The target is a bacterial DUF4878 domain-containing protein, possibly represented here by just one domain.

Target sequence: MRFLKVSLRFFCVGCWIWMASGCGLDPRARFEGEVRGMIAEAQRGKYLELEGAMSAGLKGRIQSEGWEPKAALAVVARRDREEGAMYQLRDVPKLEGSYAEAEIGRVAGGREKRMVVPFVREDGKWRVAAAYRDGRSWEGEDF

Starting binder sequence: SEEEEALIEEAMERLSERIRERERSGRGSAEELVESALDFLREVFGLDDEYARELARSLRRAVRS

Predicted structure:
Amino acid sequence: MRFLKVSLRFFCVGCWIWMASGCGLDPRARFEGEVRGMIAEAQRGKYLELEGAMSAGLKGRIQSEGWEPKAALAVVARRDREEGAMYQLRDVPKLEGSYAEAEIGRVAGGREKRMVVPFVREDGKWRVAAAYRDGRSWEGEDF
Amino acid sequence: SEEEEALIEEAMERLSERIRERERSGRGSAEELVESALDFLREVFGLDDEYARELARSLRRAVRS
């Protein structure tokens, strides 16, 4: 009796099923959720775990410049900690098949700098891409 | 964290050895090679000029030690 009730509650919670179904139907919501997950990891100080959020192309580009991906992340972690940086997802200007772009705001020292970050889909996950699809460079902009 | 600082230290040591090797082979001055080694992080991770200069100073010290 007690075991059956617990099992039914875990498997039959309509709210839980309803929320999961909503997320599973909207590619934009999936992308936004995955990006916010990466931001949450950074905010918890888990920068080295963000290596799993790098595409193979990005890791290869970092390594071709003589860096290890985790060492590059450690530099970013030190900078962000020293500056008290916070990140926010501001917009999704592009979401097209296996390519996407997110506009991310970085707030430090009372100023926000917005950057458009490119992503590619790999192994069923969104990962930070090595480059923009249109060949432009990475930029930050003050707002 | 201590792990992050160790990774940065190891990266500076490896980059400094690469720079010394390239300078010995006549492939650029140490100053040019330091700036080249850091340009990527500035472009990809948006490091500002002040932070990039701090890393460059640390790297120059490692190259000359």
């Amino acid at each position: 009796m007690r075991f059956l009730k617990v099992s039914l509650r875990f498997f039959c919670v309509g709210c839980w099923i309803w929320m999961a179904s909503g997320c599973g139907l909207d590619p934009r919501a999936r992308f936004e959720g995955e990006v916010r997950g990466m931001i949450a990891e950074a905010q918890r100080g888990k920068y080295l775990e963000l290596e799993g959020a790098m595409s193979a192309g990005l890791k290869g580009r970092i390594q071709s410049e003589g860096w290890e991906p985790k060492a590059a992340l450690a530099v970013v972690a030190r900078r962000d900690r020293e500056e008290g940086a916070m990140y926010q997802l501001r917009d999704v200007p592009k979401l097209e098949g296996s390519y996407a772009e997110a506009e991310i705001g970085r707030v430090a020292g009372g100023r926000e700098k917005r950057m458009v970050v490119p992503f590619v889909r790999e192994d069923g996950k969104w990962r930070v891409a090595a480059a923009y699809r249109d060949g432009r460079s990475w930029e930050g902009e003050d707002f | 964290s201590e792990e992050e600082e160790a990774l940065i230290e190891e990266a500076m040591e490896r980059l400094s050895e690469r720079i010394r090797e390239r300078e010995r082979s006549g492939r650029g001055s140490a100053e040019e090679l330091v700036e080249s080694a850091l340009d990527f992080l500035r472009e990809v991770f948006g490091l500002d000029d002040e932070y990039a200069r701090e890393l460059a100073r640390s790297l120059r010290r490692a190259v000359r030690s």

Every structure and outcome below is a computational prediction, with no laboratory measurement behind it.

## Trial 1: Two sites on helix 2

Problem: What happens when the starting binder receives F40->V and L41->W?

Solution: It becomes a much poorer predicted binder. F40 originally packs against target R61, I62 and E65, and L41 against target W67, but the variant has no reliable pose. Valine may leave a gap, or tryptophan may crowd the interface. The starting design remains the running best.

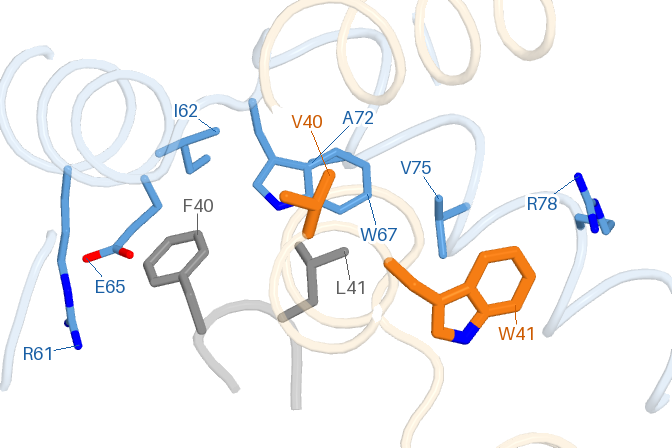
F40->V and L41->W, laid onto the earlier pose near target R61, I62, E65 and W67, with old side chains gray, new ones orange and target residues blue. Only one of the repeated predictions is pictured each time, with dashes for its possible hydrogen bonds; the text goes by what most predictions agree on, which may be fewer bonds.

## Trial 2: Leucine and valine

Problem: How does the binder fare with F40->L in helix 2 and L55->V in helix 3?

Solution: Weaker binding is expected, so neither edit is kept. L40 retains the phenylalanine's partners and adds target W67, yet binder A37 loses its backbone hydrogen bond to that residue. V55 gives up leucine's light touch on target V75 and R78. Smaller side chains may fit less snugly at either site.

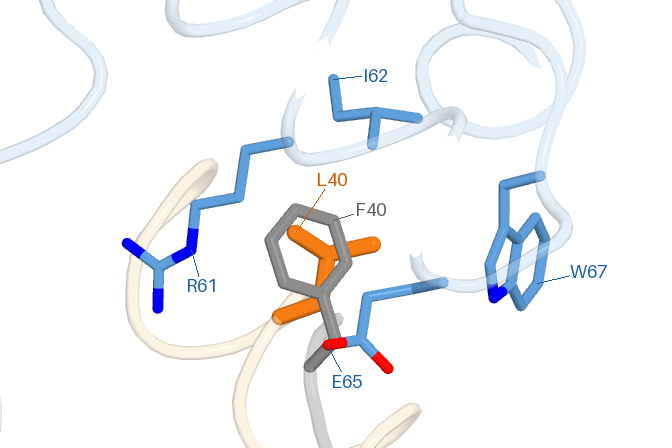
F40->L beside target R61, I62, E65 and W67.

## Trial 3: Helix 1 and the loop

Problem: What follows from L7->V in helix 1 and L47->E in the loop after helix 2?

Solution: The variant is a far poorer predicted binder and is dropped. V7 trades target L48 and K70 for A71, keeping A74. L47 lies against target V75 and R79, whereas E47 finds no steady partner, and binder F45 loses its backbone hydrogen bond to R79. A charge may be unwelcome where leucine covers nonpolar surface.

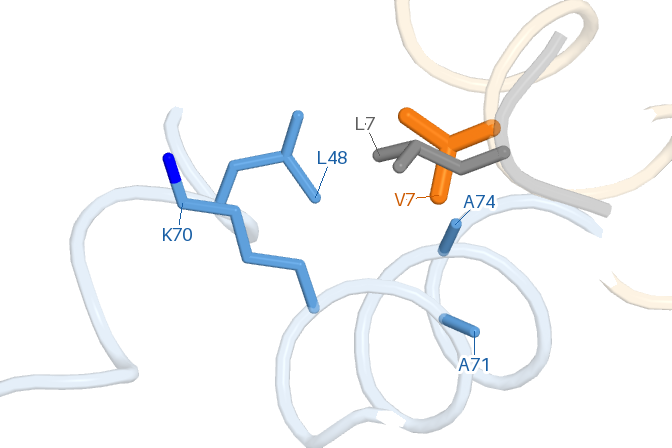
L7->V among target L48, K70, A71 and A74.

## Trial 4: A charge reversal

Problem: What does E54->R do in the binder's helix 3?

Solution: It gives a better predicted binder. E54 sits close to target E82, negative beside negative, while R54 forms a salt bridge with it. Replacing repulsion with attraction probably outweighs the arginine's proximity to positive target R78. This design becomes the running best.

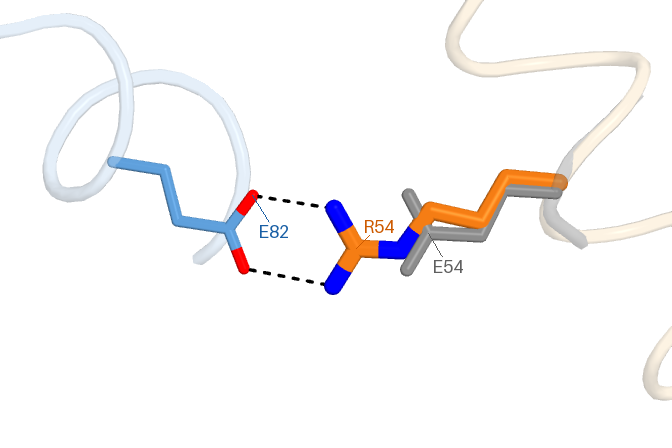
E54->R next to target E82.

## Trial 5: Tryptophan and aspartate

Problem: How does the running best respond to E5->W in helix 1 and L47->D in the loop?

Solution: It is expected to be a much weaker binder. Tryptophan cannot reproduce E5's salt bridge with target R78, and aspartate lacks the hydrocarbon bulk that L47 lays on target V75 and R79. Either could matter, but no dependable pose emerges to show which. Both edits are discarded.

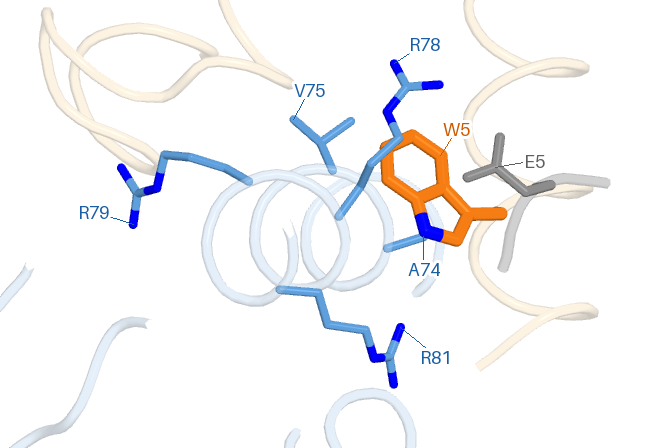
E5->W, laid onto the earlier pose near target A74, R78 and R81.

## Trial 6: Two sites on helix 1

Problem: What comes of pairing binder edits E3->M and I8->Q?

Solution: The pair makes a far poorer predicted binder and is not retained. In the running best, E3 rests on target L48, and I8 on target A74, V75 and R78. The variant cannot be placed with confidence. A polar amide on that largely nonpolar patch is a plausible cause, though the methionine is not tested alone.

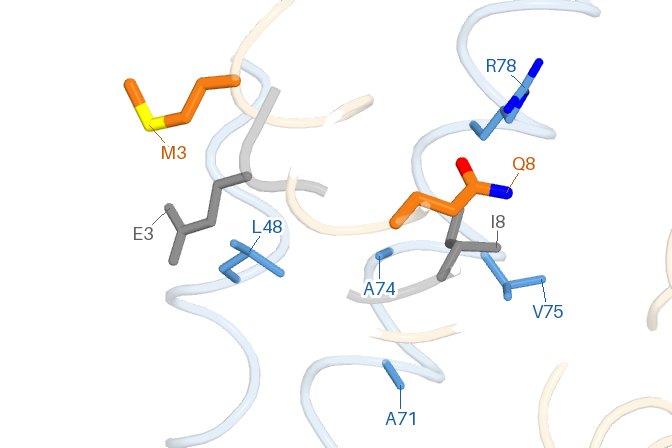
I8->Q and E3->M with target L48, A74, V75 and R78.

## Trial 7: Smaller side chains on helix 2

Problem: What is the effect of S36->A and E43->D in the binder?

Solution: Predicted binding is essentially unchanged, and the running best stays. Position 36 only grazes target E65 with either side chain. The shorter D43 loses the salt bridge to target R61 and most of the packing on target W138, which suggests that these contacts contribute little.

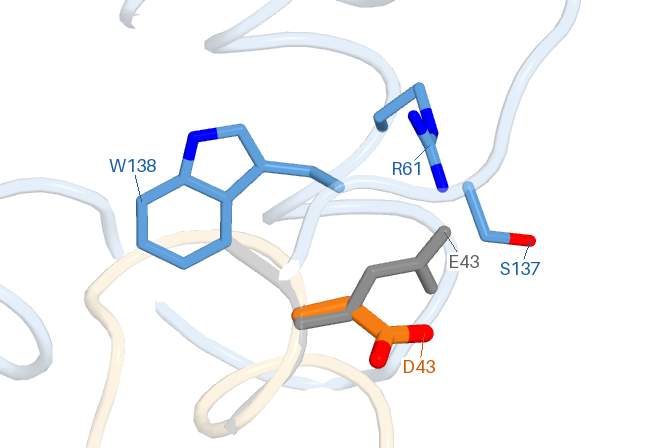
E43->D near target R61, S137 and W138.

## Trial 8: Around the end of helix 2

Problem: Where do F45->V, ending helix 2, and D48->T, in the loop, leave the binder?

Solution: They leave it a poorer predicted binder, so both are set aside. F45 reaches target M54, I62, A72 and V76, but valine reaches only V76. T48 removes a negative charge near target E83, which ought to help, making the lost aromatic bulk the likelier cause.

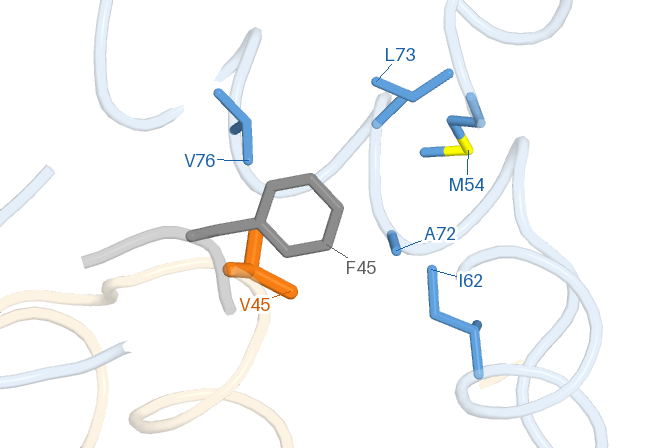
F45->V facing target M54, I62, A72 and V76.

## Trial 9: Aliphatic replacements

Problem: What do E4->V in binder helix 1 and V44->L in helix 2 bring?

Solution: The design is expected to be a stronger binder. V44 merely brushes target L58 and W138, while the longer leucine packs against both and against I62. V4 keeps target A74 but gives up L48 and the salt bridge to R81. Fuller hydrophobic packing may explain the gain, although neither edit is isolated. Both join the running best.

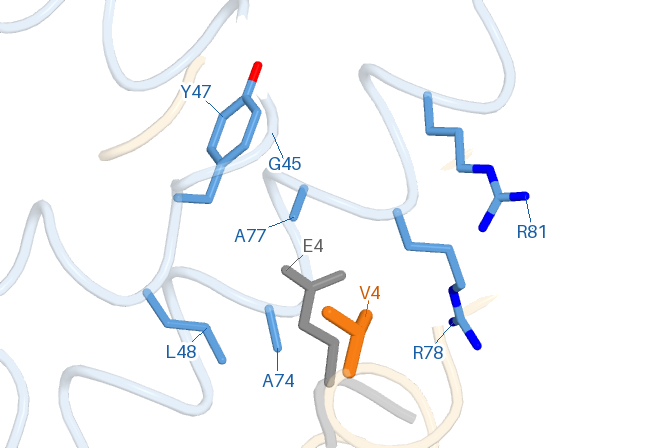
E4->V near target L48, A74, A77 and R81.

## Trial 10: An isomer and a hydroxyl

Problem: How do L38->I in binder helix 2 and Y51->F in helix 3 play out?

Solution: A better predicted binder results, and both edits carry forward. Y51 hydrogen-bonds to target R78 and packs on R79. Without the hydroxyl, F51 lies against target V75, R78, R79 and E82, whose long charged side chains also offer nonpolar stems. I38 gains a faint touch on target W67. The ring's broader packing seems the likelier benefit, but the credit cannot be divided.

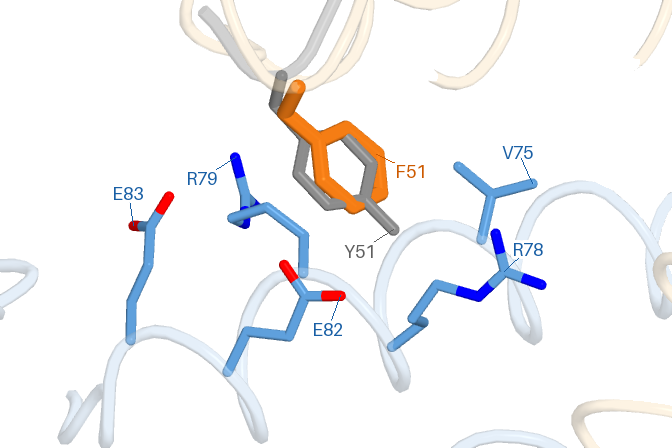
Y51->F against target V75, R78, R79 and E82.

## Trial 11: Arginine and alanine

Problem: What happens with E5->R in binder helix 1 and L41->A in helix 2?

Solution: Binding is expected to be much weaker, and the running best stands. R5 loses the salt bridge to target R78, whose charge it now shares. A41 still meets target W67 but no longer V75, and binder L44 leaves target L58 and W138. Both lost attraction and looser packing could contribute.

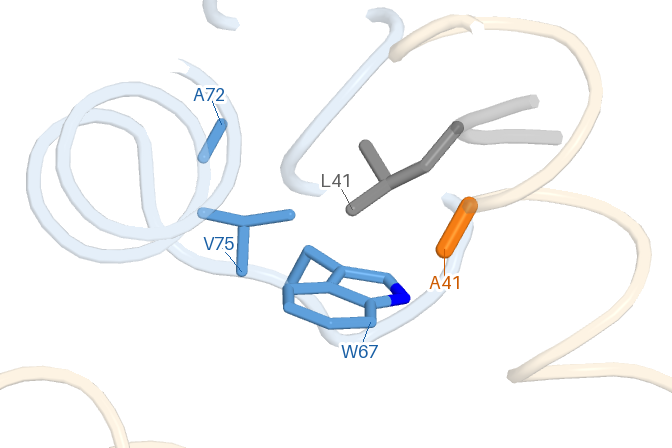
L41->A beside target W67, A72 and V75.

## Trial 12: Aromatic rings on helix 1

Problem: How does the binder take to I8->F and R18->Y?

Solution: It is a far poorer predicted binder, and the edits are abandoned. F8 keeps target V75 and R78 but loses A74, while binder A11 moves from target W67 to A71. Y18 preserves arginine's hydrogen bond to the backbone of target S64 and its packing on G66. Suspicion therefore leans toward the ring at position 8, which may disturb how the helix sits.

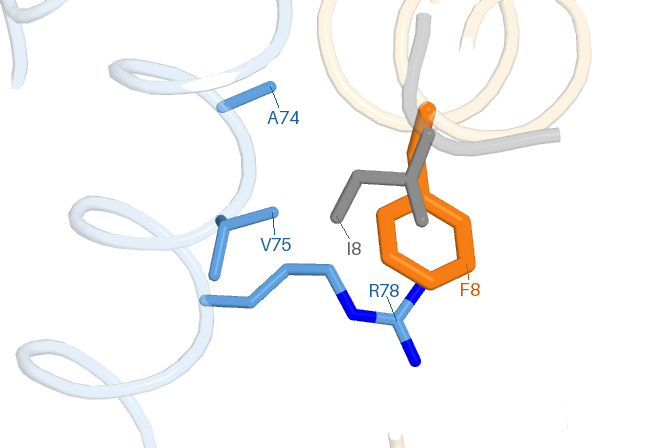
I8->F over target A74, V75 and R78.

## Trial 13: A shorter acid and a phenol

Problem: What results from E5->D in binder helix 1 and F40->Y in helix 2?

Solution: This variant is expected to be a much weaker binder and is not adopted. D5 maintains the salt bridge to target R78. Y40 hydrogen-bonds to target E65 but gives up packing on R61, I62, E65 and W67. The pose shifts, and binder L15 leaves target G66 and W67. Accommodating the hydroxyl may cost more than its hydrogen bond returns.

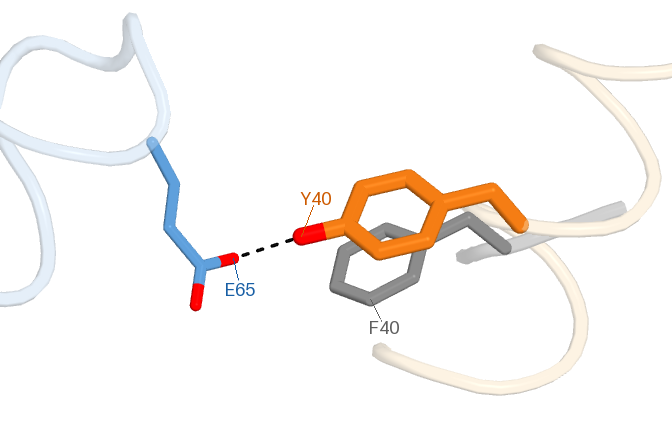
F40->Y by target E65, with the old binder laid onto the new pose.

## Trial 14: Helix 1 and the tail

Problem: What do L7->V in helix 1 and S65->A at the binder's C-terminus change?

Solution: The variant is about as good a predicted binder as the running best, which stays in place. V7 again exchanges target L48 for A71, here also touching K70 and A74. Binder position 65 has no steady contact either way. Valine's apparent harmlessness points to L47->E as the main liability in trial 3, although the surrounding design has changed.

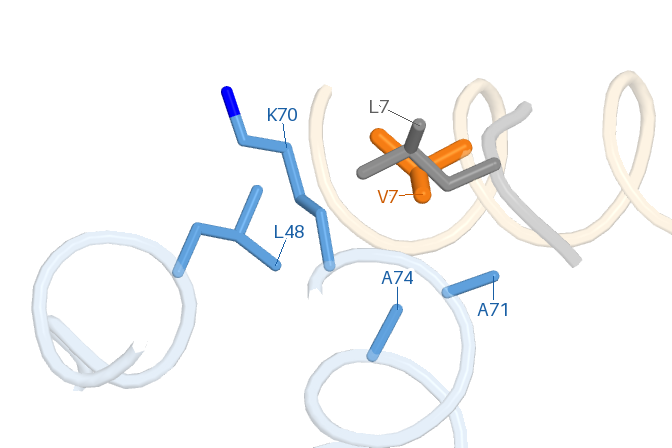
L7->V with target L48, K70, A71 and A74.

## Trial 15: Moving a branch

Problem: What does I8->L alone do in the binder's helix 1?

Solution: It yields a poorer predicted binder, so isoleucine stays. Leucine touches the same target residues, A74, V75 and R78, so those contacts do not explain the drop. Nearby, however, binder L7 loses target A74 and binder A11 loses target W67. Isoleucine's branching close to the backbone may help seat the whole helix.

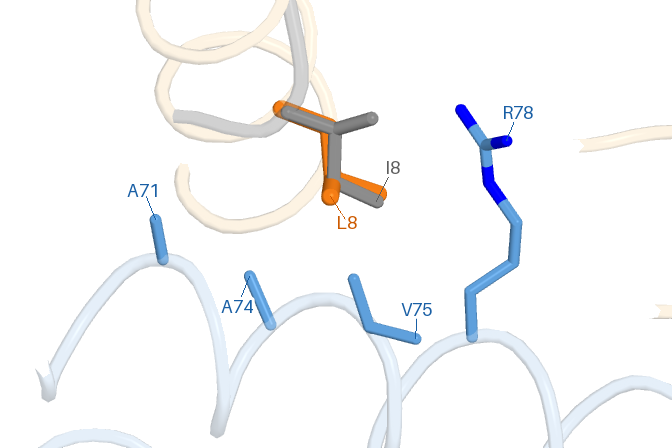
I8->L against target A71, A74, V75 and R78.

## Trial 16: Alanine and glutamate

Problem: How does the binder fare with R18->A in helix 1 and F45->E in helix 2?

Solution: Far weaker binding is expected, and neither edit survives. Alanine cannot supply R18's side-chain hydrogen bond to the backbone of target S64. Glutamate brings a charge to where F45 meets hydrophobic target A72 and V76, which is probably costly. With no trustworthy pose for the variant, the cause remains uncertain.

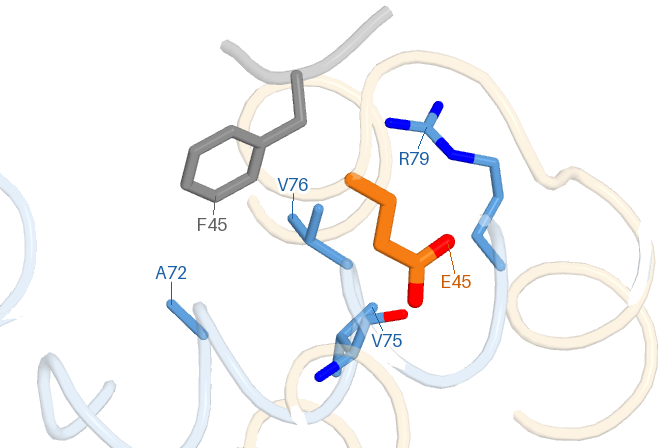
F45->E, laid onto the earlier pose near target A72, V76 and R79.

## Trial 17: Isoleucine and arginine

Problem: What follows from V4->I in binder helix 1 and L47->R in the loop?

Solution: The design is a much poorer predicted binder and is rejected. I4 adds target L48 to valine's partners, A74 and A77. R47 loses leucine's packing on target R79, and the pose shifts, with binder M12 leaving target W67. Every charged replacement for L47 accompanies a large drop, suggesting a need for nonpolar bulk, though each comes with another edit.

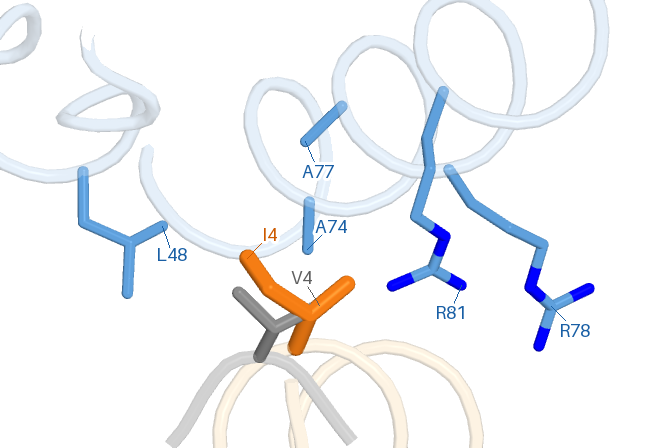
V4->I near target L48, A74 and A77.

## Trial 18: Tyrosine on helix 2

Problem: What does the binder edit F45->Y do on its own?

Solution: Expected binding stays about level, and the running best keeps phenylalanine. Y45 loses target A72 but retains the packing on V76 and the backbone hydrogen bond to R79. Set beside valine and glutamate, this suggests that the site favors an aromatic ring and can tolerate a hydroxyl.

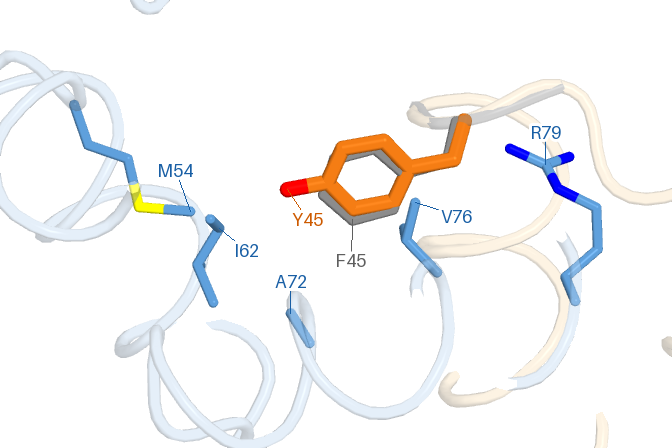
F45->Y near target A72, V76 and R79.

## What the target wants

The overall best is the design from trial 10, carrying E4->V, L38->I, V44->L, Y51->F and E54->R. It is a far better predicted binder than the start, with a confidently modelled interface.

Final binder sequence: SEEVEALIEEAMERLSERIRERERSGRGSAEELVESAIDFLRELFGLDDEFARRLARSLRRAVRS

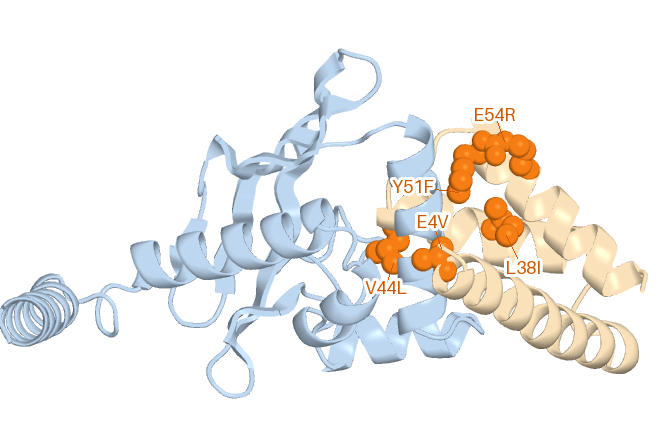
The final complex, with the target pale blue, the binder pale orange and side chains that differ from the start as orange spheres.

The predictions favor close nonpolar packing around target I62, W67, A74 and V75. On the binder, that means isoleucine at 8, phenylalanine at 40 and 51, leucine at 41, 44 and 47, and an aromatic ring at 45. Valine suits position 4, and 7 appears to accept leucine or valine. Charges work best when matched to the target, with R54 facing target E82 and E5 facing target R78.

The predictions discourage charged residues at binder positions 45 and 47, smaller side chains at 40, 41 and 45, a hydroxyl at 40, tryptophan at 41, and even the isomer leucine at 8. Positions 36, 43 and 65 appear forgiving. Most of these preferences are inferred from paired edits, and the firmest are those tested alone: arginine over glutamate at 54, isoleucine over leucine at 8, and either phenylalanine or tyrosine at 45.